Client: The site I'm looking at has a leucine on a helix, a greasy spot with lysines close by. What surrounds it?

Consultant: It belongs to general odorant-binding protein 72-like from Cecidomyiini, possibly one domain of the protein. A valine, an arginine and a glutamate lie further along the same surface. Every structure here is computed, as is each verdict on whether binding rises, falls or holds.

Client: The target sequence is: MLTKYHSLIYFIVITYHFYRTNAAMTMKQLEQSLAMFRKTCSEKNNIDPALVDGLHRGEWPDDNKDLKCFALCIAQTSGTLTKKNELSEQKVKKQILTQLPVNLRELALGALEACKDIQKGYKDPCDRMYYSTKCLYDYSPDNFLYP

The starting minibinder, 71 residues long, is: SKKEEYKKFAKKAKKAFEGVKNQEEYEAFVNKTSATYVDILMSGEFDEDIFKAFVALMKEFKQLFEARMAQ

Here is the predicted structure of the unmutated complex.
Amino acid sequence: MLTKYHSLIYFIVITYHFYRTNAAMTMKQLEQSLAMFRKTCSEKNNIDPALVDGLHRGEWPDDNKDLKCFALCIAQTSGTLTKKNELSEQKVKKQILTQLPVNLRELALGALEACKDIQKGYKDPCDRMYYSTKCLYDYSPDNFLYP
Amino acid sequence: SKKEEYKKFAKKAKKAFEGVKNQEEYEAFVNKTSATYVDILMSGEFDEDIFKAFVALMKEFKQLFEARMAQ
């Protein structure tokens, strides 16, 4: 009992401390986080990995609900949404400025400014995140950084 | 006021930048400066003008650093 409680508290404190020191992710750490998000959200949405791979090649079907809800899952898991499942511009800006590798930040801020209002065109949260993500792809296809 | 806090922040950031000598120190400087901005100037109500000023300042540091390394 005591050992489990101390291990959990220790893990929380270490995680919080790393976040508080504001060290940006390396590219390897970013890639590992994206792989974790992809695994988690593919399992939750029963999504074929080939469909996610297709997003990186510009293959964005309009009629695949599971793929659209995969995009919502990624946004939820990455901590970029309000409690209403709407993109939080402030949360995204904080993540860009404190977590993203320095050389990617200017592009990411530009993409956010270009795409932040896409969600206003859709009622369904899955559609909102899917088409917001498609906007990020269209903004700079060669630099599309996604799970 | 957030304007006064920004002026103090910017003055300290400009002074800290003077000692930046290489890529590793530049990235550490950017990370620390951005974290300080987030902690002090993004708390409470978001101020778009202060955010734009911060982005412009960091672009200026990037240009100055690139010039410094080219010498």

How do they meet?

Consultant: The binder's helix 2 lies across target L97, T98 and V102, the following loop reaches target Q90, K93 and K94, and helix 3 spans target K93 to E106. All mutations are in the binder, and each round is compared with the baseline, the best design so far.

Client: Suppose we introduce M42->A, F51->Y, V55->I and K59->E. What happens to binding?

Consultant: Predicted binding decreases sharply, and no reliable complex emerges. In the baseline, loop residue M42 rests on target K94 and F51 on target K93, while V55 and K59 graze target L109 and E106. Alanine offers less surface and E59 could repel that glutamate, but the blame can't be divided.

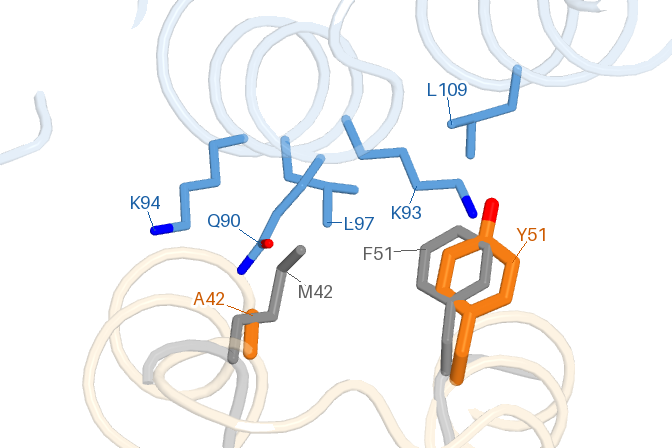
F51->Y and M42->A on the baseline pose near target Q90, K93, K94, L97 and L109, with old side chains gray, new ones orange and target residues blue. Each close-up shows one of several predicted models, with close polar atoms joined by dashes; the text goes by what most predictions agree on, which may be fewer bonds.

Client: True or false: M42->Q with F46->Y strengthens binding.

Consultant: False; it is predicted to weaken. Y46 hydrogen-bonds to target K93, where phenylalanine simply packed. However, Q42 loses the backbone hydrogen bond to target Q90 and only brushes K94. Methionine may suit the greasy stem of that lysine better than a polar amide does.

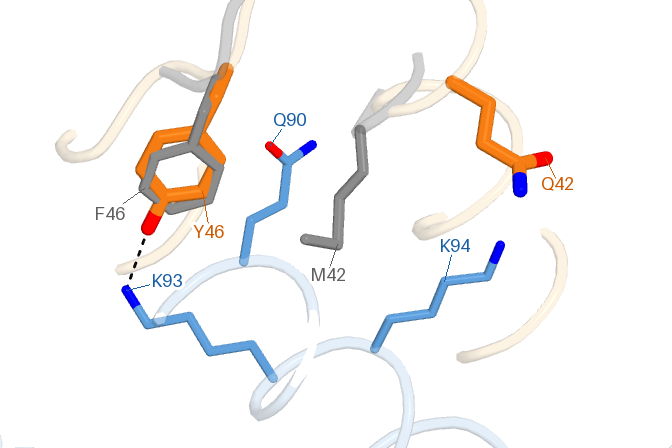
M42->Q and F46->Y near target Q90, K93 and K94, with the old binder laid onto the new pose.

Client: Is complex formation favoured or disfavoured by Y37->N and V38->D?

Consultant: Strongly disfavoured in the prediction, with no dependable pose. Both positions on helix 2 lean on target L97, and V38 also meets K94 and T98. Putting an amide and a charge against that leucine probably costs hydrophobic contact.

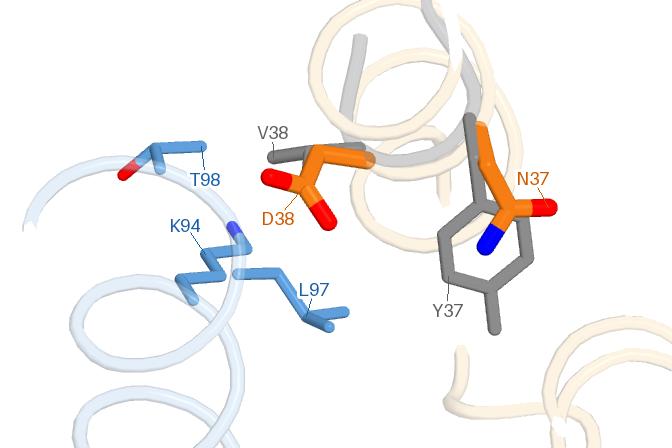
V38->D and Y37->N on the baseline pose near target K94, L97 and T98.

Client: Assuming the A35->Q variant were built, would it beat the baseline?

Consultant: Most likely, yes, by the prediction, so it becomes the baseline. Alanine on helix 2 touches target N22, whereas glutamine settles against T98. The longer side chain plausibly extends the packing beside the central leucine.

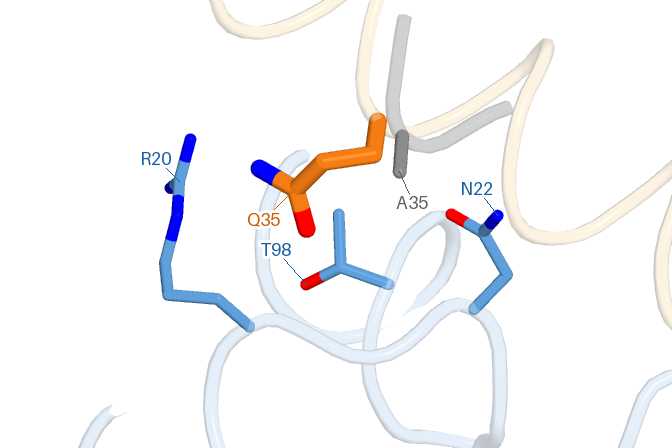
A35->Q near target R20, N22 and T98.

Client: What's the binding outcome of S34->M?

Consultant: A large predicted reduction, and the model can't place the binder with confidence. Serine sits against target L97, with R105 nearby. Methionine might seem a natural partner for leucine, but perhaps its shape or lack of a hydrogen-bonding group suits this partly polar spot poorly.

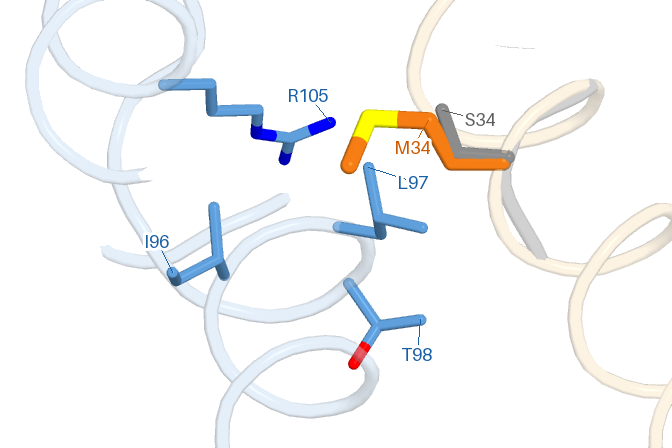
S34->M on the baseline pose near target I96, L97, T98 and R105.

Client: Say we make K59->L. What does binding do?

Consultant: It is expected to drop steeply. The helix 3 lysine lies against target E106, which leucine hardly reaches. Removing a positive charge beside that acid is a likely cost.

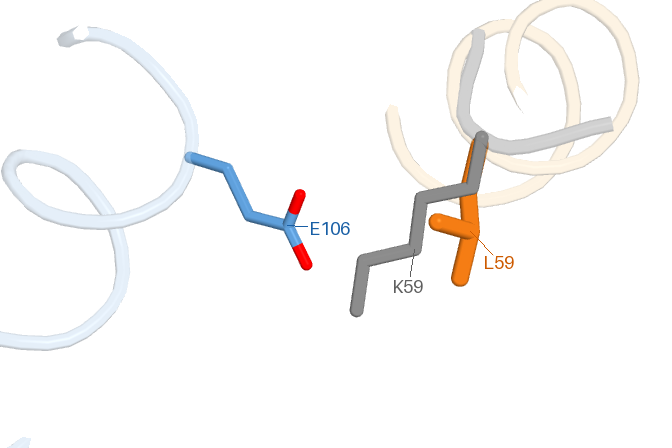
K59->L near target E106.

Client: True or false: E27->L, A28->T, E48->R and F54->Y together improve binding.

Consultant: False; modelled binding gets much weaker. L27 makes firmer contact with target V102, Y54 keeps the contact with L97, and position 28 stays out of the interface. R48, on helix 3, forms salt bridges with target E89 and E113 but also approaches K93 and K116. That repulsion may offset the gains, though no mutation is isolated.

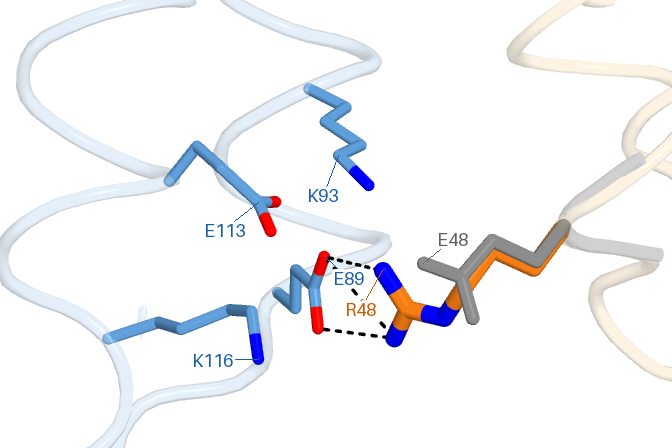
E48->R near target E89, K93, E113 and K116.

Client: Does K62->A favour or disfavour the complex?

Consultant: The prediction heavily disfavours it. K62 on helix 3 forms a salt bridge with target E106, and alanine makes no lasting contact. As this is the only mutation, the charge pair looks important.

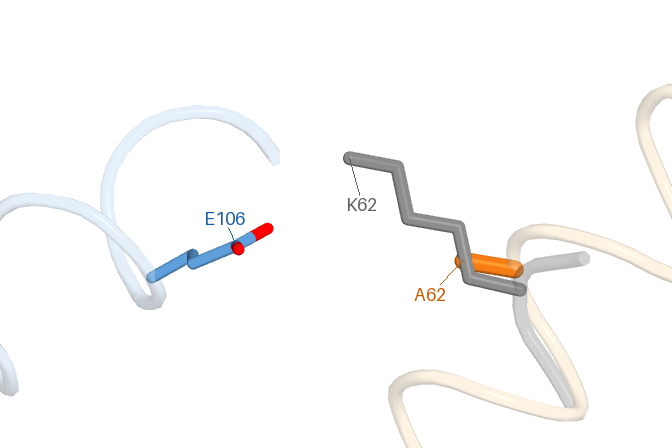
K62->A near target E106.

Client: Would a variant with S34->H and K59->R outdo the baseline?

Consultant: Probably not; it is predicted to fall far short. H34 keeps serine's contact with target L97 and adds packing and a hydrogen bond to R105. R59 turns lysine's contact with target E106 into a salt bridge. Both look attractive, so the contacts leave the loss unexplained.

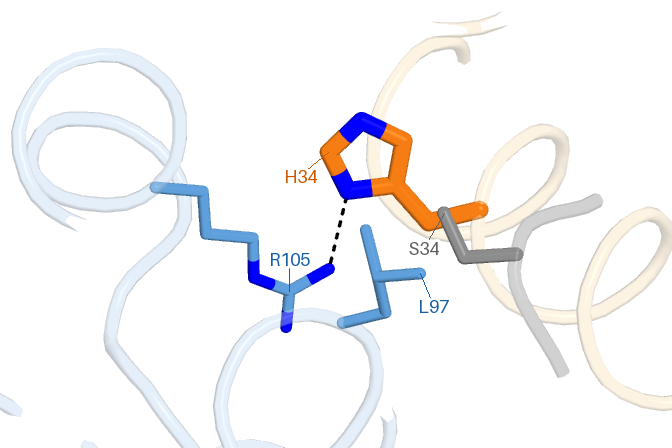
S34->H near target L97 and R105.

Client: What comes of E27->K with F46->Y?

Consultant: A reduction in predicted binding. K27 skims target V102, just as glutamate does. Y46 still lies on target K93 and adds a hydrogen bond, while binder E48 pairs with K93 but nears the like-charged E89. Both rounds with Y46 lose ground, although it never comes alone.

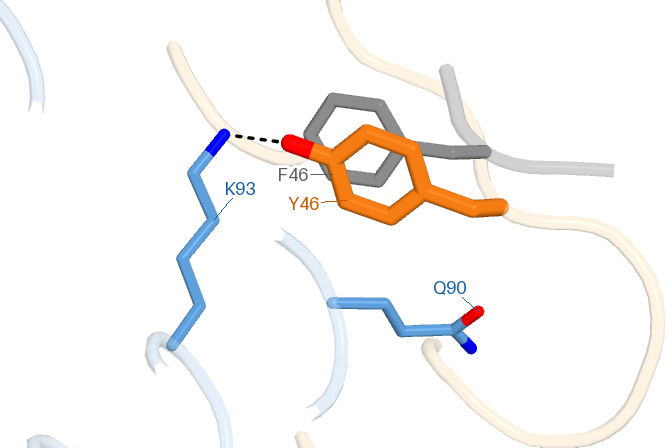
F46->Y near target Q90 and K93.

Client: If we introduce E27->G, N31->L, V38->I and F54->H, what happens?

Consultant: Computed binding decreases greatly, leaving no trustworthy pose. Leucine can't supply N31's side-chain hydrogen bond to target R105, and V38 and F54 both border target L97. Glycine, replacing a residue at the edge of target V102, may also loosen helix 2. Any of these could contribute.

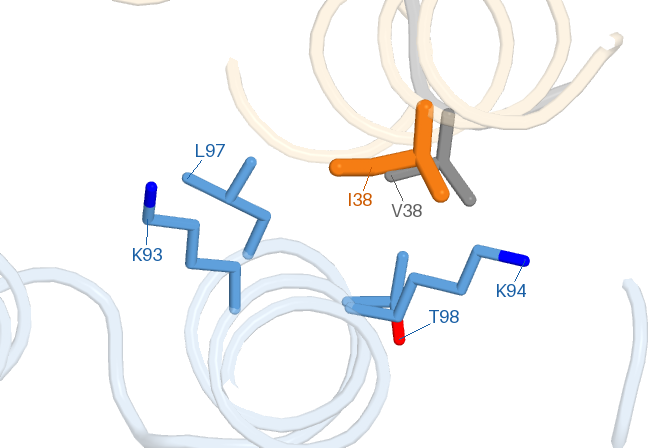
V38->I on the baseline pose near target K93, K94, L97 and T98.

Client: True or false: K32->H, D39->T, F54->P and K62->Y tighten binding.

Consultant: False; predicted binding is far weaker, with no settled arrangement. K32 and D39 have no regular target partners. More likely culprits are proline, which can break helix 3 where F54 meets target L97, and tyrosine, which lacks K62's charge for target E106.

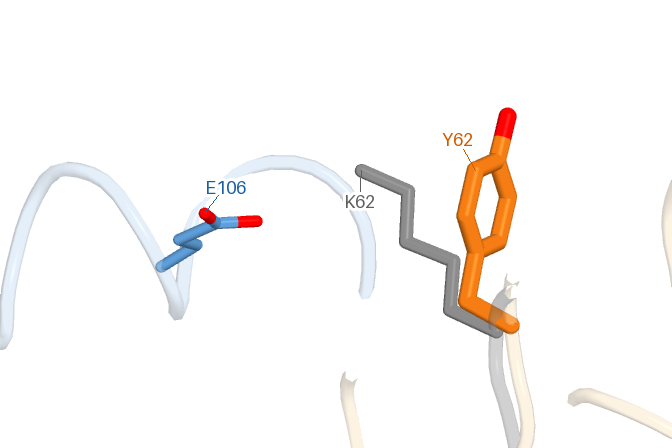
K62->Y on the baseline pose near target E106.

Client: Is the complex favoured by V38->W and F51->W?

Consultant: It is strongly disfavoured in the model, which finds no convincing fit. V38 nestles among target K94, L97 and T98, and F51 lies along K93. Tryptophan preserves the hydrophobic character, but its bulk may be too much at either place.

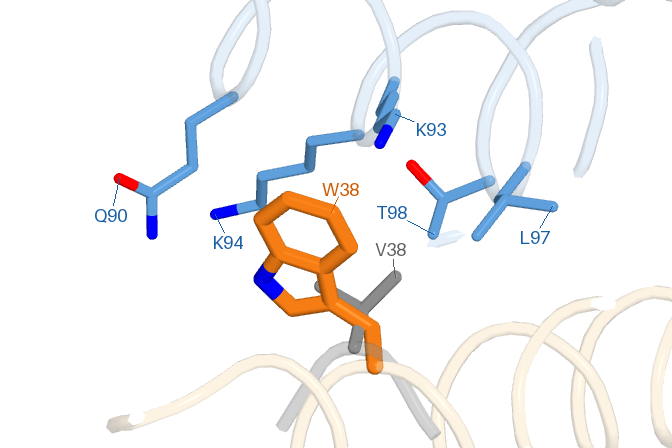
V38->W near target Q90, K93, K94, L97 and T98.

Client: If built, would L41->F with E66->Q beat the baseline?

Consultant: Most likely, yes; predicted binding improves and both carry forward. Neither position, on helices 2 and 3 respectively, contacts the target steadily before or after. Elsewhere, binder E27 closes on target V102, F46 gains target Q90, and M42's backbone hydrogen bond moves from Q90 to K94. The effect seems indirect, perhaps through the binder's own packing.

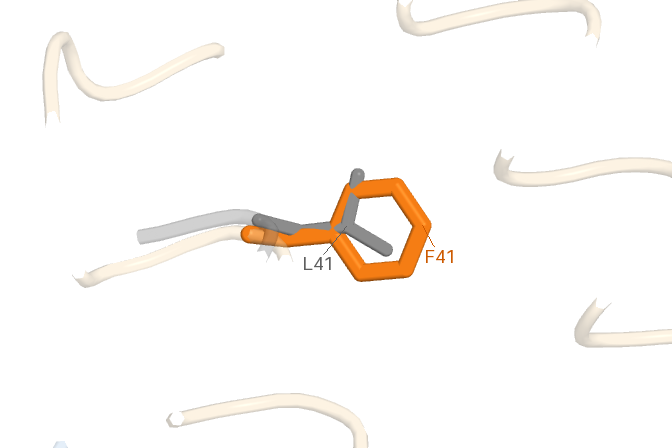
L41->F, with no target residue close enough to be drawn.

Client: What's the outcome of A28->E, S34->H, Q35->L and F46->E?

Consultant: A predicted improvement, making this the baseline. H34 again adds packing and a hydrogen bond to target R105 while keeping L97. L35 touches target N22 as well as T98. E46 trades phenylalanine's packing on target Q90 and K93 for a salt bridge with K93, and E28 stays clear of the target.

Binder M42 regains its backbone bond to Q90, while binder Y37, E48 and V55 lose contacts. The credit belongs to the set. Since H34 also appears in the losing round with R59, its company evidently matters.

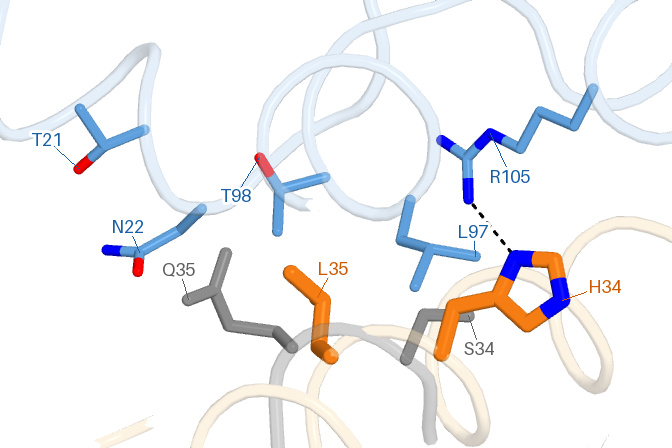
S34->H and Q35->L near target T21, N22, L97, T98 and R105.

Client: Now suppose N31->L and E46->Q. What happens to binding?

Consultant: The prediction is a steep decrease. L31 still touches target V102 but loses the hydrogen bond to R105. Q46 gives up the salt bridge and merely grazes target Q90 and K93, and binder E27 slips off V102. The replacements are similar in size to the originals, which points to the lost polar pairings.

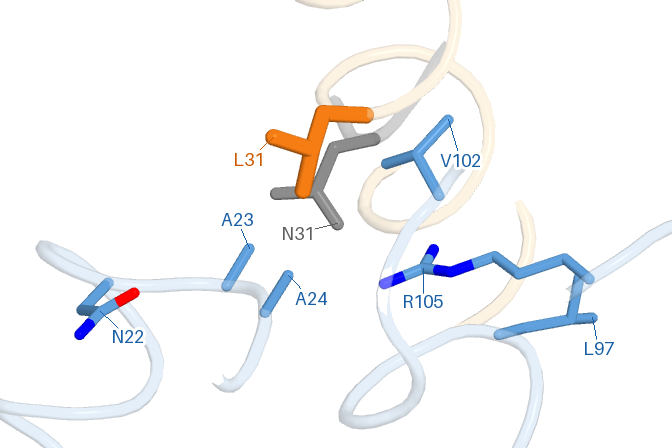
N31->L near target N22, L97, V102 and R105.

Client: True or false: E27->I, Y37->I, V38->T and F51->L strengthen binding.

Consultant: False; binding is expected to be much weaker, and the pose is uncertain. In the baseline, E27 meets target V102, Y37 only brushes L97, V38 covers L97 and T98, and F51 spans K93 and L109. Threonine brings a hydroxyl to the greasy centre and leucine is smaller than the ring it replaces; either could hurt.

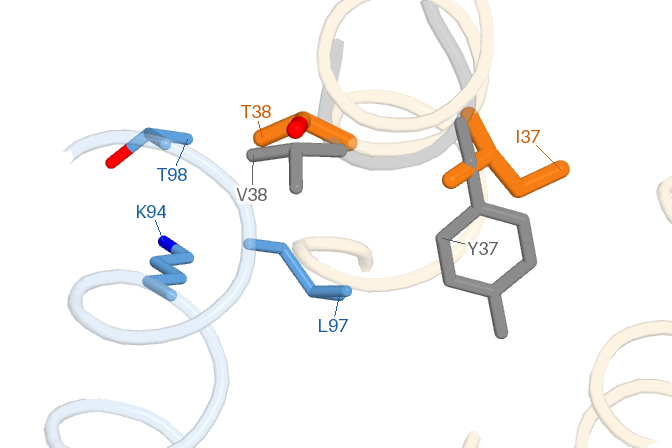
V38->T and Y37->I on the baseline pose near target K94, L97 and T98.

Client: Do N31->I, L35->D, E46->D and F51->R favour or disfavour the complex?

Consultant: They disfavour it greatly in the prediction, which yields no credible pose. Isoleucine can't replace N31's hydrogen bond to target R105, and D35 puts a charge where leucine meets N22 and T98. D46 may be too short for target K93, which R51 could repel. Their separate effects are unknown.

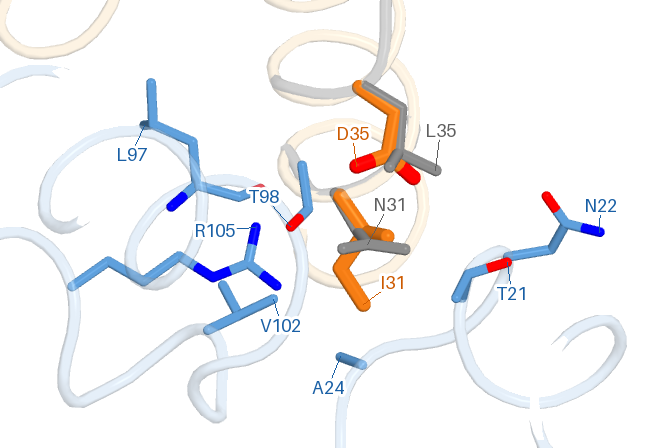
N31->I and L35->D on the baseline pose near target N22, T98, V102 and R105.

Client: Which design comes out best overall?

Consultant: The one carrying A28->E, S34->H, A35->L, L41->F, F46->E and E66->Q. Its modelled interface is confident, and it is predicted to bind far better than the start. Its sequence is: SKKEEYKKFAKKAKKAFEGVKNQEEYEEFVNKTHLTYVDIFMSGEEDEDIFKAFVALMKEFKQLFQARMAQ

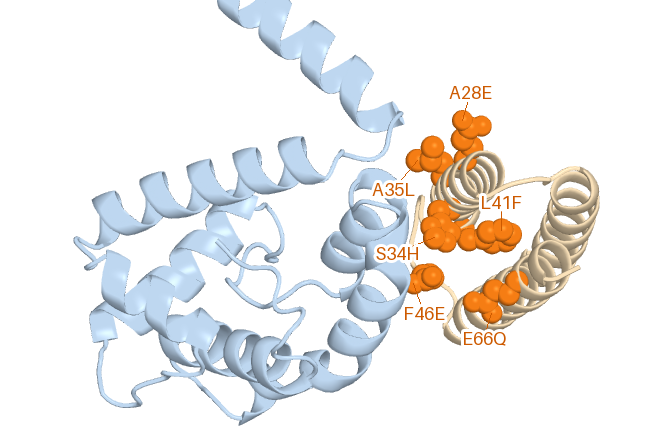
The final complex, with the target pale blue, the binder pale orange and side chains that differ from the start shown as orange spheres.

Client: So what does this target want from a binder?

Consultant: The predictions favour a closely fitted hydrophobic centre with polar partners around it. On helix 2, compact V38 covers target L97 and T98, L35 reaches T98 and N22, and E27, V30 and N31 meet V102. N31 and H34 hydrogen-bond to target R105. In the loop, M42 lies along target Q90, K93 and K94, the backbones of M42 and G44 bond to Q90, and E46 pairs with K93. On helix 3, aromatic F51 spans target K93 and L109, while lysines at 59 and 62 suit target E106.

Single mutations give the clearest lessons: keep those lysines, prefer more reach than alanine at 35, and avoid methionine at 34. Grouped mutations suggest avoiding polar or bulky residues at 38, hydrophobic replacements at 31, and shrinking M42 or replacing F51. Extra hydrogen bonds and salt bridges alone don't ensure better predicted binding.